Nanobody recognition of a bacterial DUF4160 domain-containing protein

Target, a bacterial DUF4160 domain-containing protein or one domain of it: MPTVHREDGFNVIIYPNDHLPSHVHVIKGGGQVIIKLGSETEPPSLSQVYGDISNKEVVKALKIVATHQLKLITAWRTIHG

Starting nanobody: EVQLVESGGGVVQPGGSLRLSCAASGFTISNQFLYWYRQAAGIERELIASIYSDDDTDYVDSVKGRFTISRDNSENTMYLQMNSLRAEDTGLYYCAANVRAGRGSGEYETYWGQGTLVTVSS

Predicted complex (target, then binder):
Amino acid sequence: MPTVHREDGFNVIIYPNDHLPSHVHVIKGGGQVIIKLGSETEPPSLSQVYGDISNKEVVKALKIVATHQLKLITAWRTIHG
Amino acid sequence: EVQLVESGGGVVQPGGSLRLSCAASGFTISNQFLYWYRQAAGIERELIASIYSDDDTDYVDSVKGRFTISRDNSENTMYLQMNSLRAEDTGLYYCAANVRAGRGSGEYETYWGQGTLVTVSS
């Protein structure tokens, strides 16, 4: 299961069998946030929140993905090709 | 119909201040994730500030200590107070919201405003 980025206890994961639109799973502790990656012209956006994760952690997860958006889009394309 | 309308952009000298407003309609802003993004010419849109509650705010390092995100639930409006403005703060500023798709759902929909232009020049 490829973790493509780790930061501050957050694991950003791209599953090889996931479908468009491009997205990541951000796991922190007992919770998970699904974030659509967007594109070179569209920023990431929150899609789903599951499990035991605080609103502060959800905000942080979105910030992490937004900061690394281009790398994550590149990783999605490499994995799903 | 959900709408976000930014206002308050303009031309300001370096070191100056502006306050941007984001008026929301079609939903109440309480208990929603709200954001400010900006976009300089030739650069991708950058998340700069976010708020869920008065205590659940976050900023990128380049604006920490200079910008303050806030909201007024009674006016259904979010704000960005921008102080000590620099030339690199020039850009189109957008507000955005992640609105719950339904009660009991973990799903969100994203809405964007049209943007308001901030120009910092002498």

The site comprises a target loop around P43, a strand from S45 to Y50, and a helix bearing N55, K56, V58, V59, L62 and K63. The nanobody's CDR3 pairs with the strand through backbone hydrogen bonds, CDR1 reaches between strand and helix, CDR2 faces the helix, and framework residues meet the loop.

All structures and binding effects described here come from prediction rather than experiment. Numbering is sequential along each chain and follows no antibody scheme, and residues belong to the nanobody unless marked as the target's. Each trial alters the parent, the best design so far.

1. S50M/N98I replaces a CDR2 serine that grazes target V59 and a CDR3 asparagine resting on target L46. The pair is predicted to diminish binding and is dropped. No reliable pose emerges, so contacts cannot explain the loss or assign it to either swap.

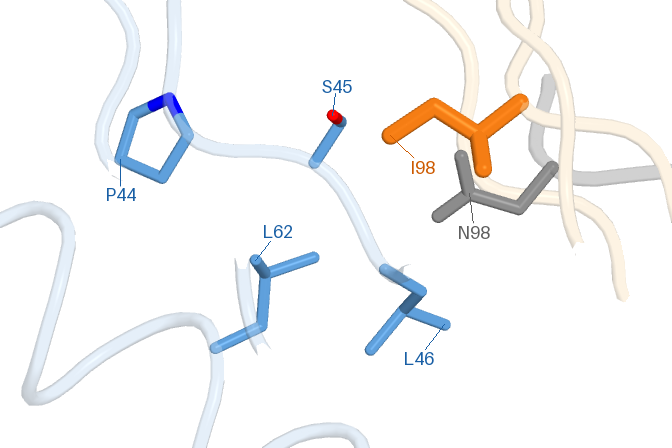
N98I near target P44, S45, L46 and L62, with the old side chain gray, the new one orange and target residues blue. Throughout, dashed lines are the polar contacts of just the one model drawn; some don't hold up in repeat predictions, and the text doesn't count them.

2. G106N/Y108F alters two CDR3 residues whose backbones hydrogen-bond to target V49 and S47, respectively; the tyrosine also lies against target L46 and V49. The variant is a far better predicted binder and becomes the parent. Both backbone bonds persist, N106 reaches target Y50, and F108 adds packing against target S47, although Y37 loses its hydrogen bond to the target P44 backbone. Fuller coverage of the strand probably helps, but this trial cannot separate the swaps.

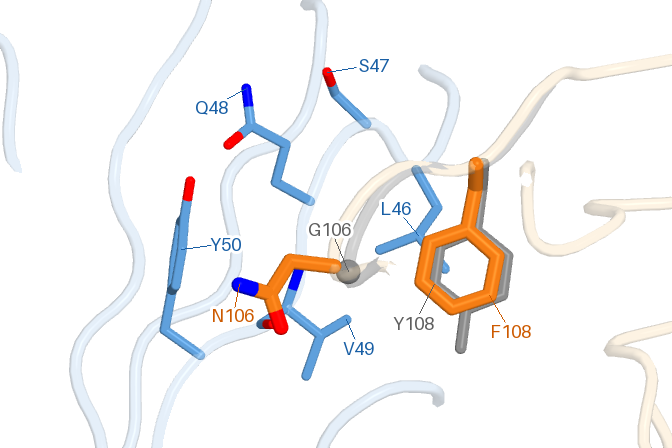
G106N/Y108F beside target L46, S47, Q48, V49 and Y50.

3. Y52F/E107H changes a CDR2 tyrosine touching target N55 and a CDR3 glutamate touching target Q48. Together the swaps are predicted to boost binding, and both are kept. F52 retains the old contact, H107 adds a hydrogen bond to target Q48, and D56 gains packing and a salt bridge with target K56. These polar links plausibly supply the gain.

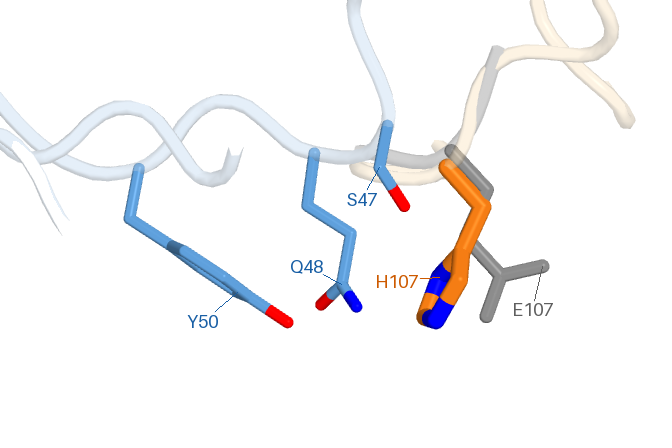
E107H with target S47, Q48 and Y50.

4. D56T/N106P replaces the CDR2 aspartate paired with target K56 and the asparagine contacting target V49 and Y50. The result is a poorer predicted binder, so the parent stays. P106 preserves both the backbone bond and the packing, whereas T56 finds no lasting partner. The missing salt bridge is the likelier cause, though a cost from proline's rigidity cannot be excluded.

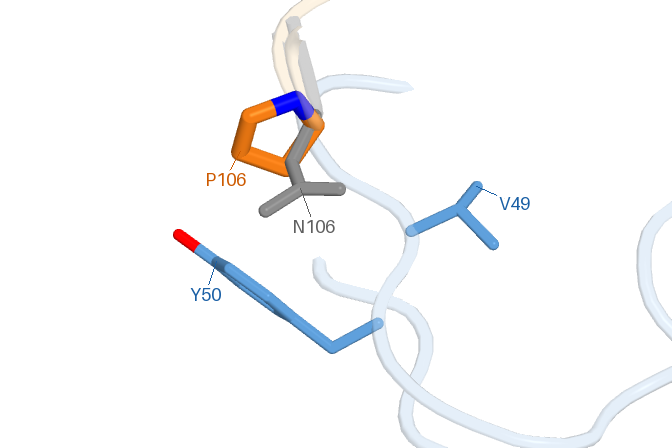
N106P beside target V49 and Y50.

5. F33M/S50R exchanges the CDR1 ring that spans target L46, N55, V58 and V59, along with the serine against target V59. Predicted binding diminishes sharply, and neither swap is kept. The nanobody shifts, placing M33 on target L62 and R50 just within reach of target P43, P44 and A66. Loss of the ring, arginine's bulk and charge near a lysine-bearing helix, or both could be responsible.

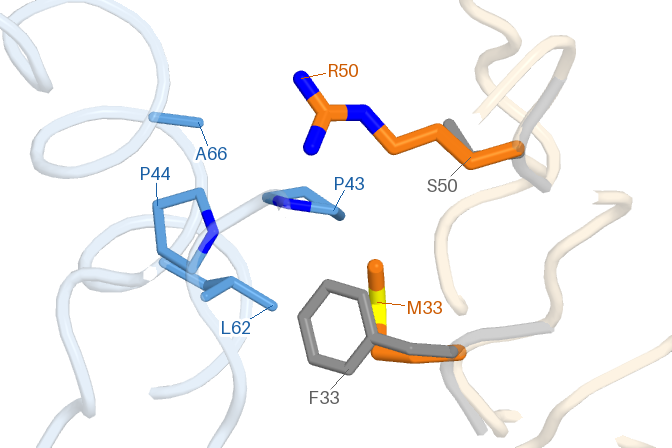
F33M/S50R with target P43, P44, L62 and A66, the parent overlaid on the variant's pose.

6. D58I swaps a CDR2 aspartate that touches target V59 and forms a salt bridge with target K63. This much poorer predicted binder is discarded. In an altered pose, I58 meets target P43, while Y35 leaves target L62. Isoleucine cannot pair with lysine's charge, which suggests that the salt bridge helps hold CDR2 on the helix.

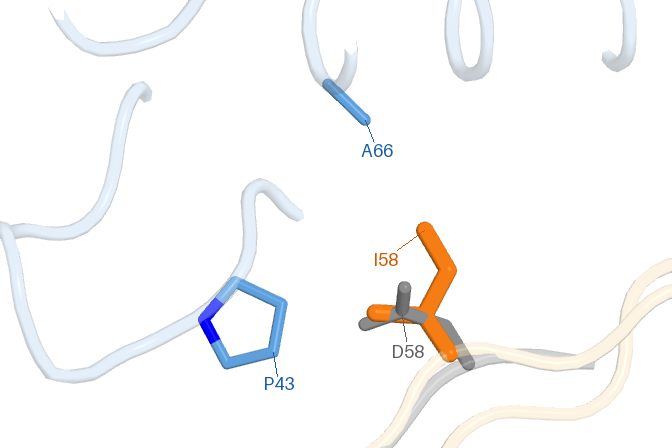
D58I with target P43 and A66, the parent overlaid on the variant's pose.

7. D56W/N106F puts aromatic rings in place of the partner of target K56 and the residue against target V49 and Y50. The combination is predicted to diminish binding greatly, and the parent stands. The pose is too uncertain to show why; lost charge pairing and added bulk are only possibilities.

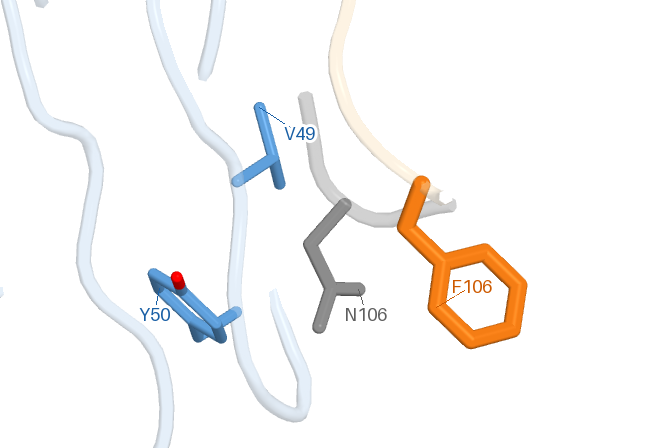
N106F near target V49 and Y50, the variant overlaid on the parent's pose.

8. F108Y returns a hydroxyl to the ring lying against target L46, S47 and V49. The reversion is a poorer predicted binder, so F108 stays. Tyrosine keeps the backbone bond to target S47 but loses the packing there. Its hydroxyl probably suits this largely nonpolar patch less well, implying that Y108F contributes to the gain in trial 2.

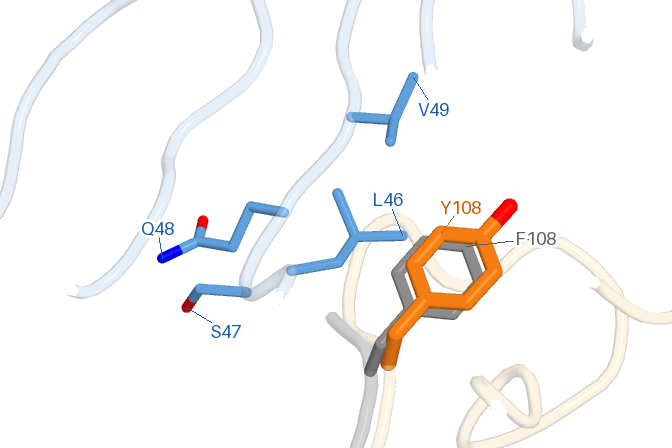
F108Y against target L46, S47, Q48 and V49.

9. D58I/H107Q replaces the aspartate bridging to target K63 and the histidine hydrogen-bonded to target Q48. Predicted binding is greatly diminished, and the pair is dropped. The pose moves, I58 again lands on target P43, and Q107 only brushes target Q48 and V49. Trial 6 shows that D58I suffices for a large loss, leaving the effect of H107Q uncertain.

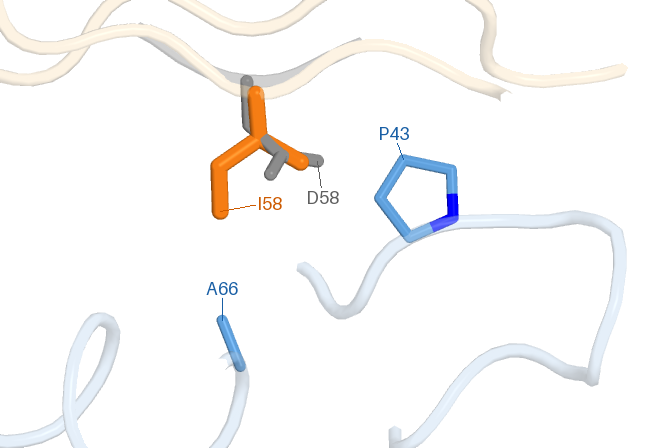
D58I near target P43 and A66, with the parent superimposed on the variant's pose.

10. N98S shortens the CDR3 side chain resting on target L46. The swap is predicted to boost binding and joins the parent. Serine touches the same leucine, so the contacts do not explain the gain. A smaller polar group may simply fit more easily there.

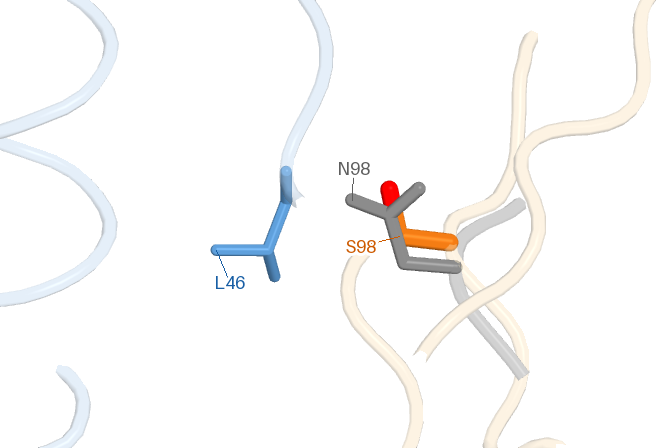
N98S beside target L46.

11. F33S substitutes a small polar residue for the ring contacting target L46, N55, V58 and V59. A far poorer predicted binder results, and F33 is retained. The nanobody repositions, S33 merely skims target L62, and Y35, S50 and D56 lose packing against the helix. The ring appears to seat the surrounding interface by filling the space between strand and helix.

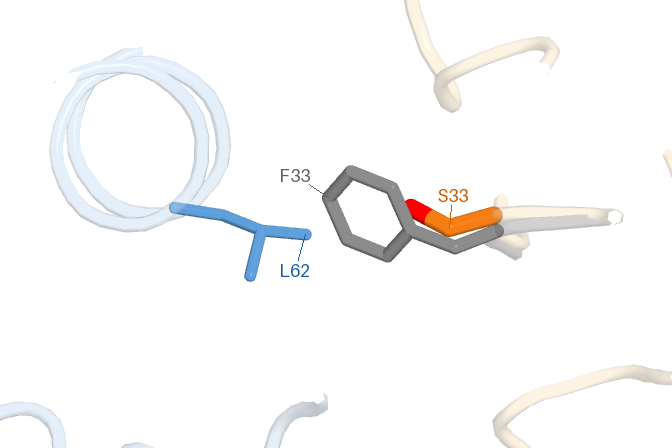
F33S with target L62, the parent overlaid on the variant's pose.

12. F108V trades the ring on target L46, S47 and V49 for a short branched side chain. It is predicted to diminish binding and is set aside. Valine keeps the backbone bond but packs against only target L46, and H107 loses its hydrogen bond to target Q48. Valine is probably too short to cover the patch.

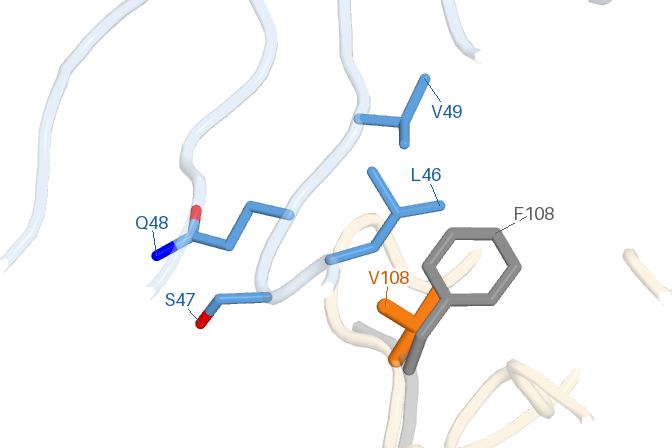
F108V with target L46, S47, Q48 and V49.

13. S50D/F108I changes the serine against target V59 and the ring against target L46, S47 and V49. Predicted binding is about the same, and the parent remains. D50 keeps its contact and adds a salt bridge to target K63, while I108 still touches target L46 and V49. However, D58 loses packing and Y59 a backbone hydrogen bond with target K63, and H107 loses its bond to target Q48. Gains and losses may cancel.

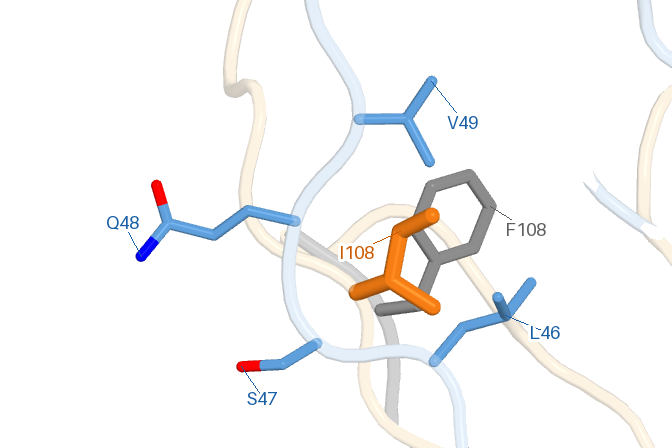
F108I beside target L46, S47, Q48 and V49.

14. F52Y restores the starting tyrosine where phenylalanine touches target N55. Predicted binding is essentially unchanged, and the parent keeps F52. Tyrosine makes the same contact, so the hydroxyl seems unimportant here. This points to E107H as the likelier source of the gain in trial 3.

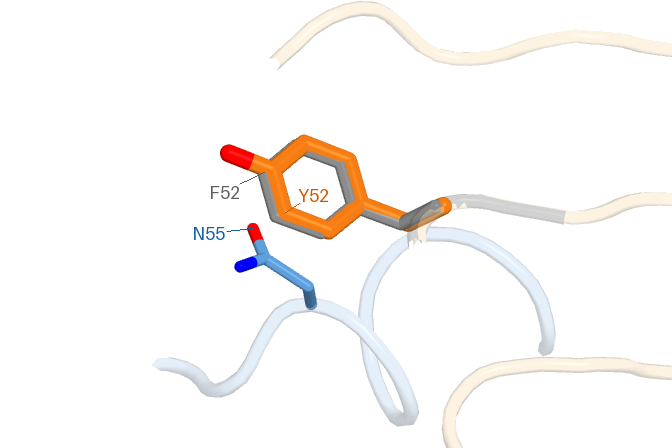
F52Y next to target N55.

15. F33L puts an aliphatic side chain in place of the ring spanning target L46, N55, V58 and V59. The variant is a poorer predicted binder and is not kept. Leucine reaches only target V59, and Y35 loses touch with target L62. The loss is milder than with serine, suggesting that nonpolar bulk helps but that leucine lacks the ring's breadth.

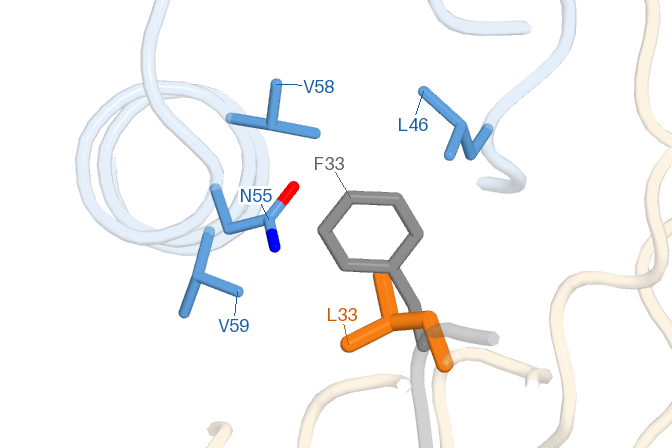
F33L among target L46, N55, V58 and V59.

16. F33S/Y35F removes that same ring and the hydroxyl of the CDR1 tyrosine resting on target L62. The swaps are predicted to diminish binding severely and are discarded. Neither new residue holds a stable target contact, and S50, D56 and D58 lose packing along the helix. Because F33S alone is so costly, little can be inferred about Y35F.

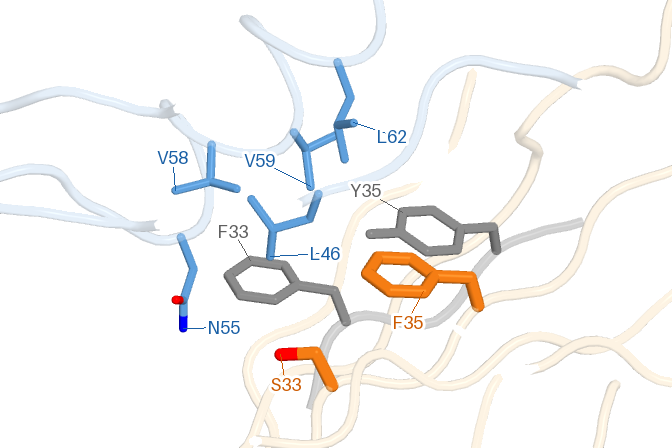
F33S/Y35F with target L46, N55, V58, V59 and L62.

17. F108I, now alone, replaces the ring on target L46, S47 and V49. It gives a poorer predicted binder, leaving the parent in place. Isoleucine keeps those contacts and the backbone bond, but H107 loses its hydrogen bond to target Q48, and S50 and D56 lose packing on the helix. As with valine, branching near the backbone may disturb the neighboring histidine. The comparison also suggests that S50D offsets this cost in trial 13.

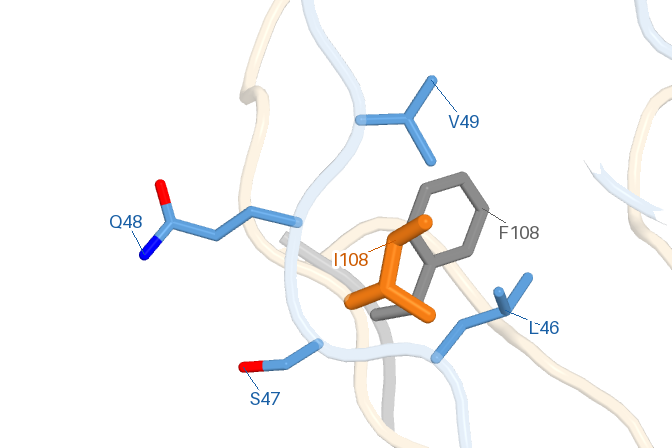
F108I against target L46, S47, Q48 and V49.

The best design comes from trial 10, carries Y52F/N98S/G106N/E107H/Y108F, and is a far better predicted binder than the start, with a confidently modelled interface.

Final nanobody: EVQLVESGGGVVQPGGSLRLSCAASGFTISNQFLYWYRQAAGIERELIASIFSDDDTDYVDSVKGRFTISRDNSENTMYLQMNSLRAEDTGLYYCAASVRAGRGSNHFETYWGQGTLVTVSS

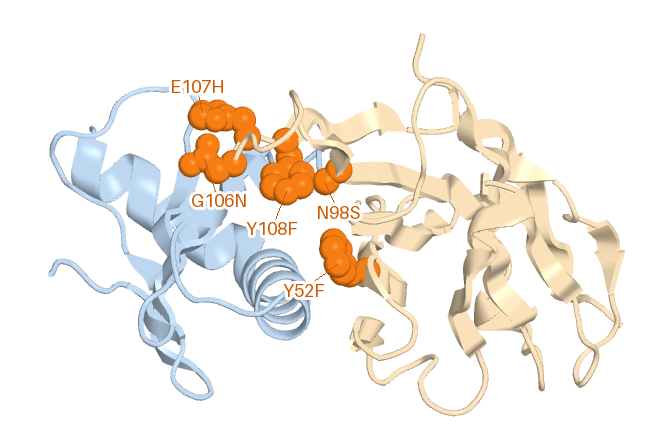
The final complex, with the target pale blue, the nanobody pale orange and side chains that differ from the start as orange spheres.

The predictions favor a binder that pairs its backbone with the target strand and covers the nonpolar surface around target L46 with phenylalanines at 33 and 108. Along CDR3 they favor a small serine at 98 and probably a hydrogen-bonding histidine at 107, facing target Q48. N106 adds contact with target Y50, though its separate value is untested.

On the helix, the predictions favor acidic partners for the lysines: D58 for target K63 and, less certainly, D56 for target K56. Aspartate at 50 may also help but is never tried alone, and position 52 accepts phenylalanine or tyrosine. The swaps to avoid, as modelled, are smaller nonaromatic residues at 33, tyrosine, valine or isoleucine at 108, and a nonpolar replacement for D58. Long side chains at 50 are also suspect, although they appear only alongside other swaps.